# Nanobody replacements against a *Streptomyces* reductase

The target is a nitroreductase/quinone reductase family protein from *Streptomyces*.

Target sequence: MLLTYTGRKSGRRITIPVGYFDWEPGTVLASTFAHSTWIPNLRTGPTGRLRIRGRDYEAVPTVIEDHTAITELLGVFADRKSPREAKMVGLPGDRKPTPEELHEAGAPRRFVLFQLQT

Starting nanobody, numbered sequentially rather than by an antibody scheme: QVQLVESGGGLVQAGGSLRLSCAASGNLSSPSLWGWYRQTPGSQRELVATIFIAFSSAAGNTNYVDSVKGRFTISGDNAKNTVYLQMSSLKPEDTAVYYCNLELFSRGPGGRYGYWGQGTQVTVSS

The predicted pose of the binder on its target:
Amino acid sequence: MLLTYTGRKSGRRITIPVGYFDWEPGTVLASTFAHSTWIPNLRTGPTGRLRIRGRDYEAVPTVIEDHTAITELLGVFADRKSPREAKMVGLPGDRKPTPEELHEAGAPRRFVLFQLQT
Amino acid sequence: QVQLVESGGGLVQAGGSLRLSCAASGNLSSPSLWGWYRQTPGSQRELVATIFIAFSSAAGNTNYVDSVKGRFTISGDNAKNTVYLQMSSLKPEDTAVYYCNLELFSRGPGGRYGYWGQGTQVTVSS
Repeated sequence: MLLTYTGRKSGRRITIPVGYFDWEPGTVLASTFAHSTWIPNLRTGPTGRLRIRGRDYEAVPTVIEDHTAITELLGVFADRKSPREAKMVGLPGDRKPTPEELHEAGAPRRFVLFQLQT
Repeated sequence: QVQLVESGGGLVQAGGSLRLSCAASGNLSSPSLWGWYRQTPGSQRELVATIFIAFSSAAGNTNYVDSVKGRFTISGDNAKNTVYLQMSSLKPEDTAVYYCNLELFSRGPGGRYGYWGQGTQVTVSS
């Protein structure tokens, strides 16, 4: 998907590609790494815009950076998503991950739940 | 099955405060995304605030739409399966029916994961 946000220092609109997964109707889960430069702009700036499969949405982000929350989210992710999708977030695709594997996959990562406005 | 019950709405003068509650019945042994939404007649529901709560932690990850930042606070109480919306510095534009939404992040095979409450009216007089 394409994320457009306002740069907190420059005030410019910035568009980047972001990896994402469909989650629930009207909700997408974006994954990134802990040092991604765009995450801080979502906490302090205006609501972002997403382009998904050729359609544009206003979206309210919920940044998930608490390590316990990330580990629990990854446990759910591993149970719901395909082996290919599990590997995209650093989990084993061919078996249930251990609690330690969930923790290790989560440590370098951050997630954002985007609730799409219609 | 989870049922959501909103409470705490009512009539309040501009500049006043209200606290909304959303209590969930049933088993919530999962991380969860809660949202407060509001709706006026003739408009679509608008998201107001969100909180993502880990099951094994009291800490939550919150966000707000711009129009309520600094005035509204979302919080949770895991022991009571309840989230709150503390509304302060209320304006007539905040008049709406407020709805609670819950998305459960259950690990097991699919039951229903998304739930809505019945709504509670908030009216802010000028």

All structures and binding outcomes here are computational estimates, and none has been measured.

## 1. F52G

The binder's F52, in CDR2, packs against the target's I64, A69, L73 and L113. As a variant of the starting design, F52G is predicted to be a much weaker binder and is set aside. No reliable complex emerges. Glycine has no side chain, so the replacement probably leaves this hydrophobic patch uncovered.

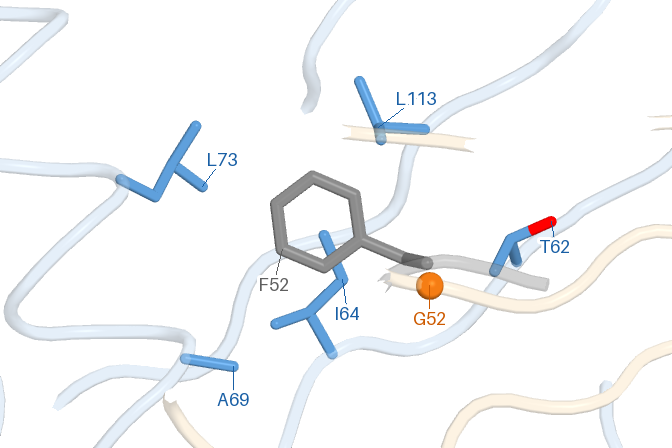
F52G overlaid on the earlier pose, with the old side chain gray, the new residue orange and target residues T62, I64, A69, L73 and L113 blue. Dashes in these pictures mark polar contacts in a single prediction; the text follows the consensus of the predictions, so the two can differ.

## 2. L33T + E103Q

The binder's L33, in CDR1, rests on target L113 and Q115. Its E103, in CDR3, packs against target E24 and hydrogen-bonds to T27. When L33T + E103Q is introduced into the running best, predicted binding declines sharply, and the mutant is dropped. Its placement is uncertain. Threonine shortens a nonpolar contact and glutamine removes a charge, and either could be responsible.

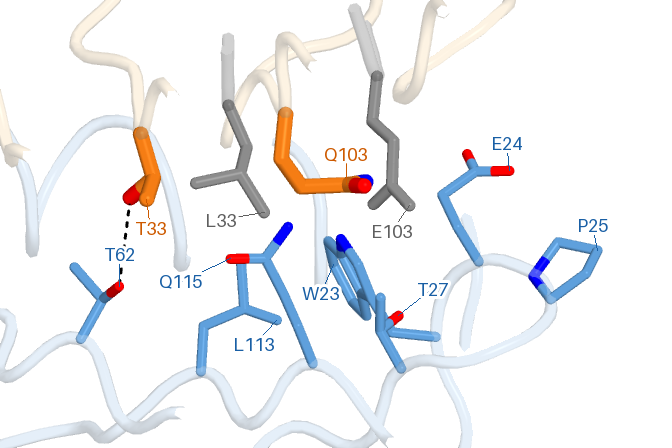
L33T + E103Q near target W23, E24, T27, T62, L113 and Q115.

## 3. S56N + R107Q

In CDR2, S56 hydrogen-bonds to target E72 through both backbone and side chain. In CDR3, R107 lies along target G75, V76 and D79 and forms a salt bridge with D79, although the like-charged K96 is close. The S56N + R107Q variant is expected to bind far less tightly than the running best, which stands. No dependable pose is found. Glutamine cannot form the salt bridge, and asparagine may fit poorly beside E72, but the effects cannot be separated.

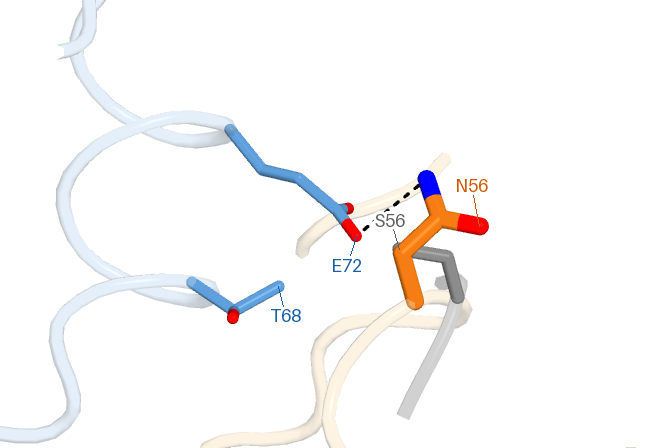
S56N beside target T68 and E72.

## 4. F105W + R107K

Consider F105W + R107K. In CDR3, F105 touches target W23, L73, V76 and L113, while R107 pairs with D79. Relative to the running best, predicted affinity is greatly lowered, and neither replacement is kept. The model cannot place this mutant with confidence. Tryptophan may be too bulky, or lysine, although still positive, may be a poor substitute for arginine's broad guanidinium group.

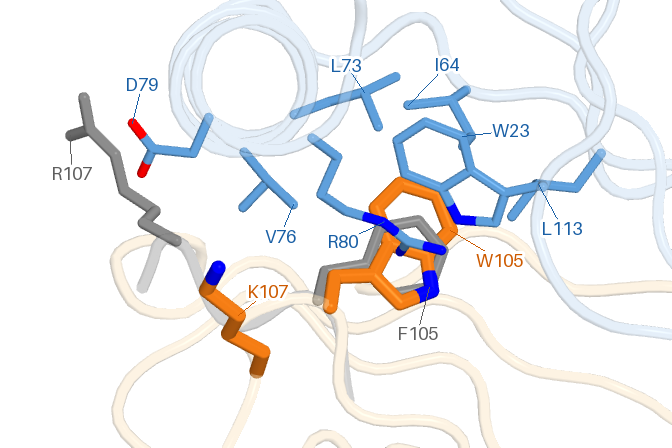
F105W + R107K among target W23, L73, V76, D79, R80 and L113.

## 5. L33Q

The binder's L33 lies against the target's strand residues L113 and Q115. As a result of L33Q, much of the computed affinity is lost, so leucine stays. The mutant has no convincing pose. A polar amide is probably a poor partner for the target's leucine, since burying it means giving up hydrogen bonds to water.

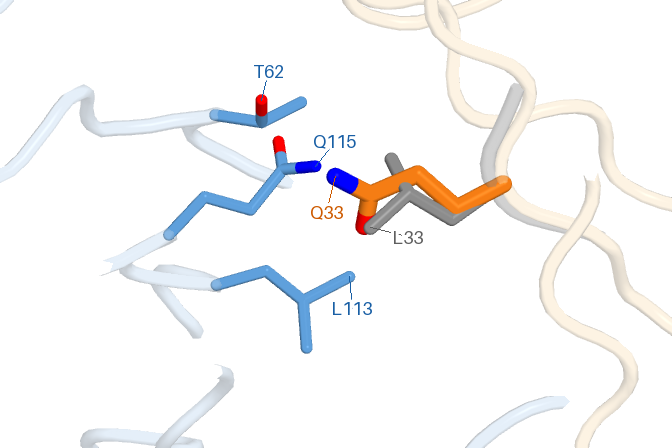
L33Q overlaid on the earlier pose, with target T62, L113 and Q115.

## 6. F55V + F105H

F55, in CDR2, hydrogen-bonds to target E72 through its backbone, and F105 packs against target W23, L73, V76 and L113. As a variant of the running best, F55V + F105H is predicted to be a stronger binder, and it becomes the new running best.

V55 keeps the backbone bond and also packs against E72. H105 gives up L73 and V76, but retains W23 and L113, reaches E24 and hydrogen-bonds to W23. The binder's L33 also gains contact with target T62. Histidine may suit this partly polar site by combining a flat ring with hydrogen bonding, although valine could equally account for the gain.

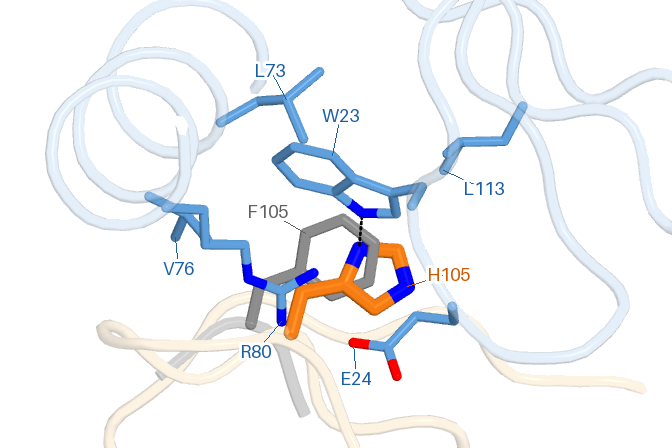
F105H among target W23, E24, L73, V76, R80 and L113.

## 7. E103Q + P109R

The binder's E103 contacts target E24 and T27, while P109, also in CDR3, only grazes target R80. When E103Q + P109R is introduced, modelled binding declines steeply, and the running best is unchanged. Q103 keeps the hydrogen bond to T27 but loses its packing against E24, and R109 finds no lasting partner. The binder's V55 also stops packing against target E72. The interface appears to loosen, but this mutant alone cannot show which replacement is responsible.

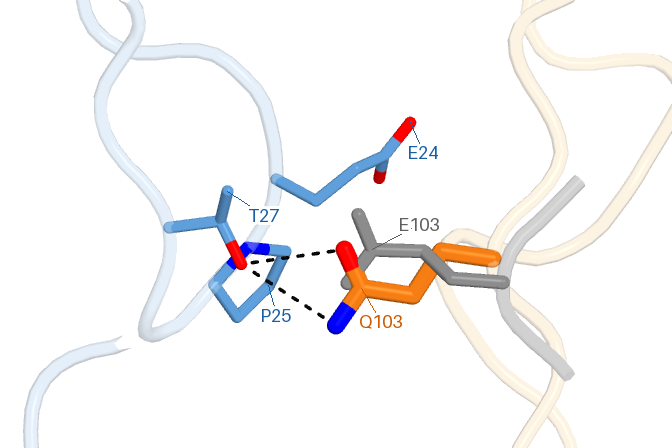
E103Q beside target E24, P25 and T27.

## 8. E103Q

Here E103, which packs against target E24 and hydrogen-bonds to T27, is replaced alone. The E103Q variant is predicted to bind much less tightly than the running best, so glutamate stays.

Q103 preserves both interactions. Elsewhere, the binder's L47, N61 and Y113 gain packing against target Q115, V63 and R80, respectively, while A54 and S57 lose T68 and V55 stops packing against E72. Glutamate may help to set the overall pose. The local contacts do not explain the loss, since removing a negative charge beside E24 would ordinarily seem helpful.

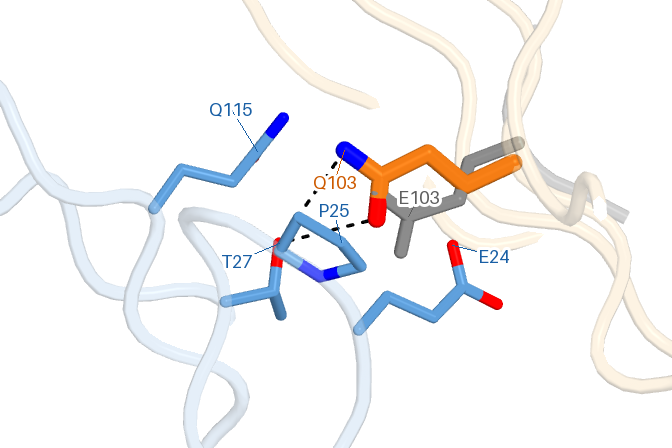
E103Q with target E24, P25, T27 and Q115.

## 9. F52I

Consider F52I, at the CDR2 position that now packs against target I64, A69 and L113. Relative to the running best, expected affinity is markedly lowered, and phenylalanine is retained. No trustworthy complex is obtained. Isoleucine is hydrophobic, but it is smaller and branches near the backbone. Together with the glycine result, this suggests that the patch needs the reach and flat shape of the ring.

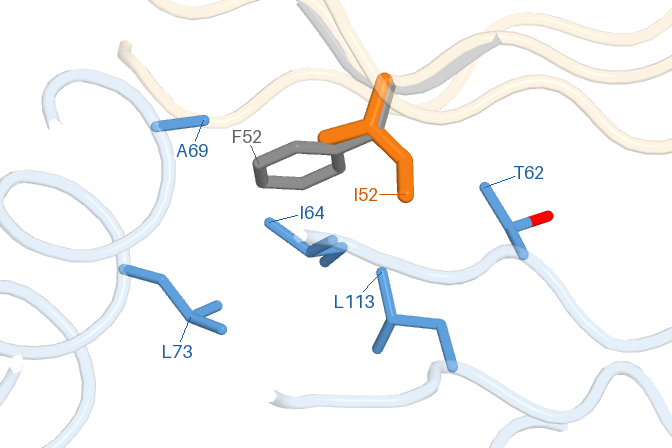
F52I overlaid on the earlier pose, with target T62, I64, A69, L73 and L113.

## 10. E103Q + S106P

In CDR3, E103 contacts target E24 and T27, and the backbone of S106 hydrogen-bonds to target R80. As a result of E103Q + S106P, predicted affinity is lost, though less severely than with E103Q alone, and the mutant is discarded.

Q103 keeps its partners, but P106 makes no persistent contact, perhaps because proline constrains the loop. The binder's L47 gains contacts with target Q115 and Q117, and N61 bonds to the backbone of V63. Meanwhile L33 loses target T62, and A54 and S57 again lose T68. These shifts do not explain the milder penalty.

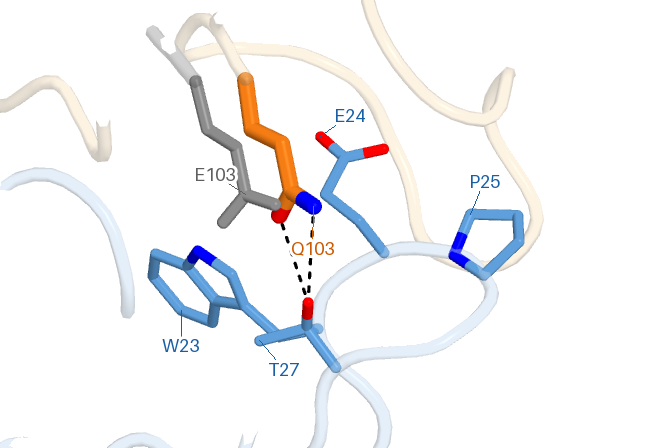
E103Q near target W23, E24, P25 and T27.

## 11. L33M

The binder's L33 now packs against target T62, L113 and Q115. As a variant of the running best, L33M is computed to be a far weaker binder and is not carried forward. M33 still touches T62 and L113 but misses Q115, and the binder's E103 loses its hydrogen bond to target T27. Methionine is nonpolar but flexible and unbranched, so the site probably depends on leucine's shape as well as its hydrophobicity.

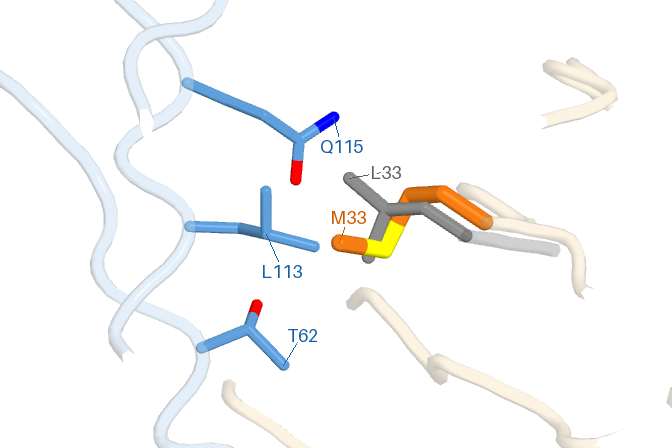
L33M against target T62, L113 and Q115.

## 12. T50K

T50, in CDR2, hydrogen-bonds to T62 on a target strand. When T50K is introduced into the running best, predicted binding falls greatly, so threonine remains. The binding geometry is no longer well defined. A long, charged lysine probably cannot fit where a short hydroxyl-bearing side chain meets the strand.

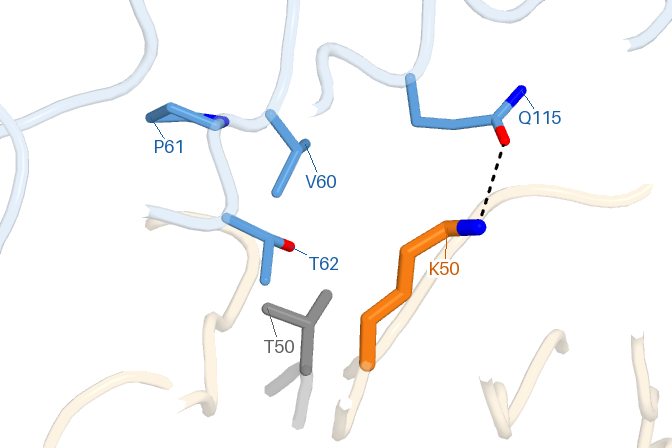
T50K near target V60, P61, T62 and Q115.

## 13. A54L + H105E + R107N

A54, in CDR2, sits against the target's helical T68 and A69. H105 hydrogen-bonds to target W23 and packs against W23, E24 and L113. R107 lies along target G75, V76 and D79, bonding to the G75 backbone and pairing with D79. The A54L + H105E + R107N variant is expected to bind far less tightly than the running best and is abandoned.

No credible pose results. Leucine may crowd the helix, glutamate may be repelled by E24, and asparagine cannot keep the salt bridge. Any of these could contribute.

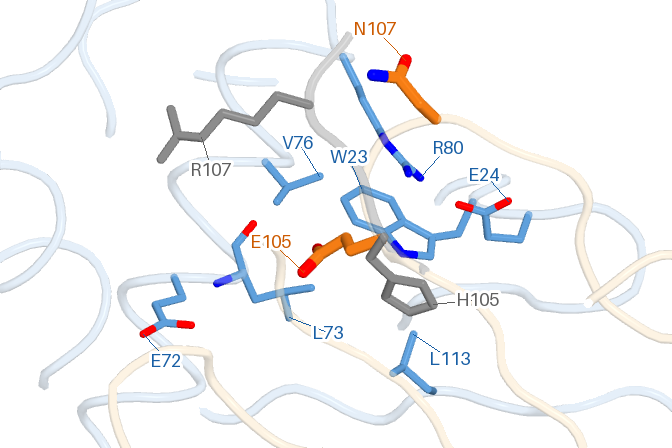
H105E + R107N overlaid on the earlier pose, with target W23, E24, E72, L73, V76, R80 and L113.

## 14. Y113S

Consider Y113S. The binder's Y113, in CDR3, has no consistent contact with the target. Relative to the running best, predicted affinity is raised, and this mutant takes its place. S113 hydrogen-bonds to target E24. The short side chain probably puts its hydroxyl at a suitable distance from the carboxylate, which the much longer tyrosine does not achieve.

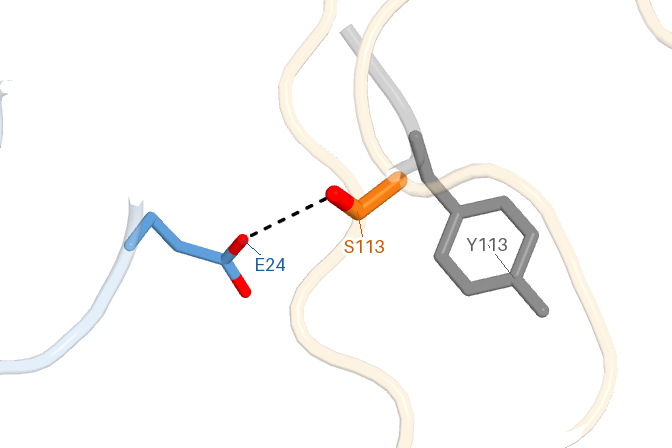
Y113S beside target E24.

## 15. F52I + S113P

The binder's F52 covers target I64, A69 and L113, and its S113 bonds to target E24. As a result of F52I + S113P, a large share of the modelled affinity is lost, and the running best stands. The mutant cannot be reliably positioned. Proline removes the hydroxyl that serves E24, but F52I is already strongly disfavored alone, so the cost of S113P is unknown.

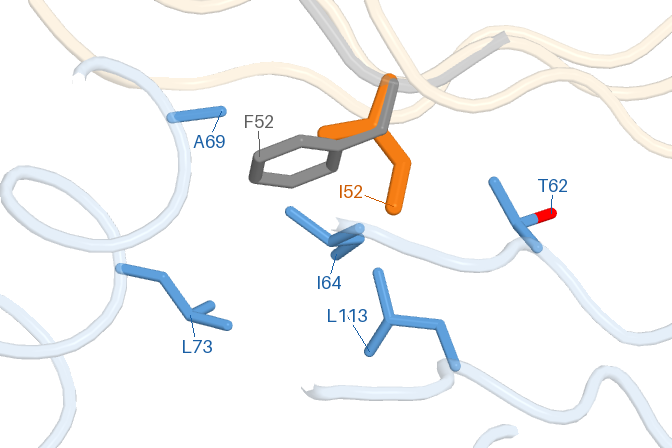
F52I overlaid on the earlier pose, near target T62, I64, A69, L73 and L113.

## 16. S29N + G108N + P109R

S29 in CDR1 and G108 and P109 in CDR3 make no sustained contact with the target. As a variant of the running best, S29N + G108N + P109R is predicted to be a stronger binder, and all three replacements are carried forward.

Neither asparagine engages the target, but R109 packs against target R80, while the binder's R107 again approaches the like-charged K96. Arginines can stack despite their charges, which may help here. However, R109 finds no partner in mutant 7, and the asparagines may reshape the loops, so no single replacement can take the credit.

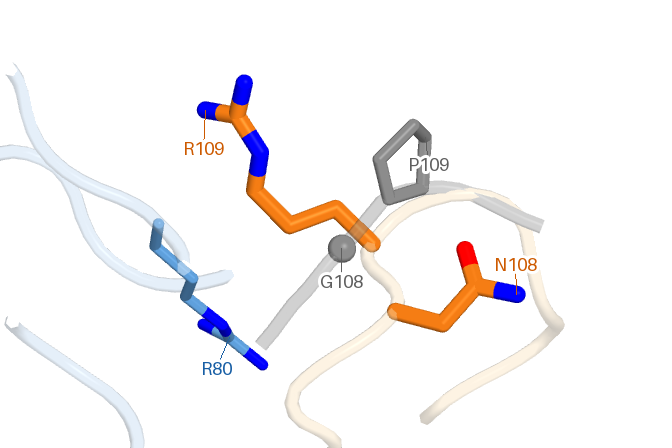
G108N + P109R near target R80, with the previous binder overlaid on the new pose.

## 17. L33G

The binder's L33 remains packed against target T62, L113 and Q115. When L33G is introduced into the running best, expected binding declines drastically, and leucine is kept. No secure pose is obtained. Removing the side chain probably leaves a gap over the strands, consistent with the need for a closely fitting residue suggested by glutamine and methionine.

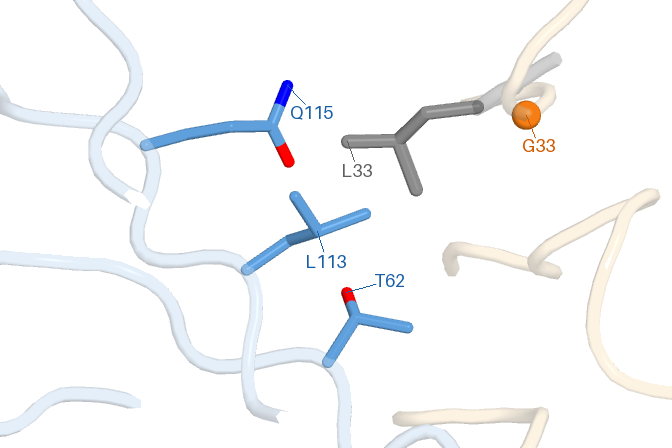
L33G overlaid on the earlier pose, with target T62, L113 and Q115.

## The overall best design

Mutant 16 is the overall best, carrying S29N + F55V + F105H + G108N + P109R + Y113S. It is predicted to bind far better than the starting design, and its interface is modelled with confidence.

Final sequence: QVQLVESGGGLVQAGGSLRLSCAASGNLNSPSLWGWYRQTPGSQRELVATIFIAVSSAAGNTNYVDSVKGRFTISGDNAKNTVYLQMSSLKPEDTAVYYCNLELHSRNRGGRSGYWGQGTQVTVSS

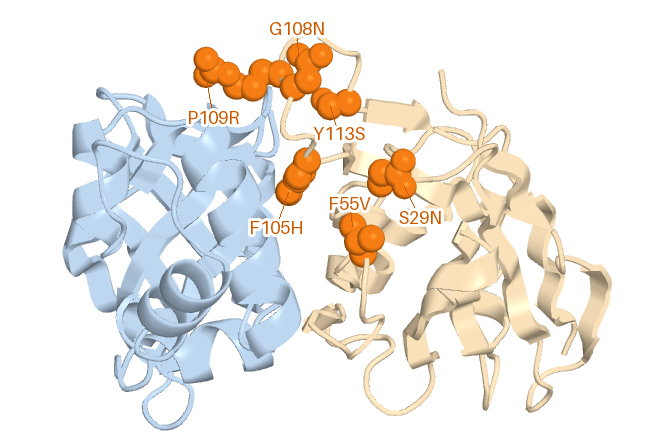
The final complex, with the target pale blue, the binder pale orange and side chains that differ from the start as orange spheres.

## What this target wants

The predictions favor a closely fitted hydrophobic center, with binder L33 over target T62, L113 and Q115, and the F52 ring over I64, A69 and L113. Beside it, they favor the short T50 hydroxyl at target T62 and E103 at target T27, where even glutamine is disfavored. Binder S113 adds a small hydrogen-bond donor for target E24.

Other preferences are less certain because the replacements come in combination. The favored design places the polar H105 ring at target W23, and the compact A54, V55 and S56 along the helix bearing E72. Binder R107 supplies a salt bridge to target D79, while the S106 backbone and R109 meet R80.

The predictions argue against shrinking or reshaping binder L33 and F52, making position 33 polar, putting lysine at 50 or neutralizing E103. Every mutant that replaces R107 also fares poorly, though never with that change alone. The computed gains come from mutants that leave these anchors intact and adjust the loop residues around them.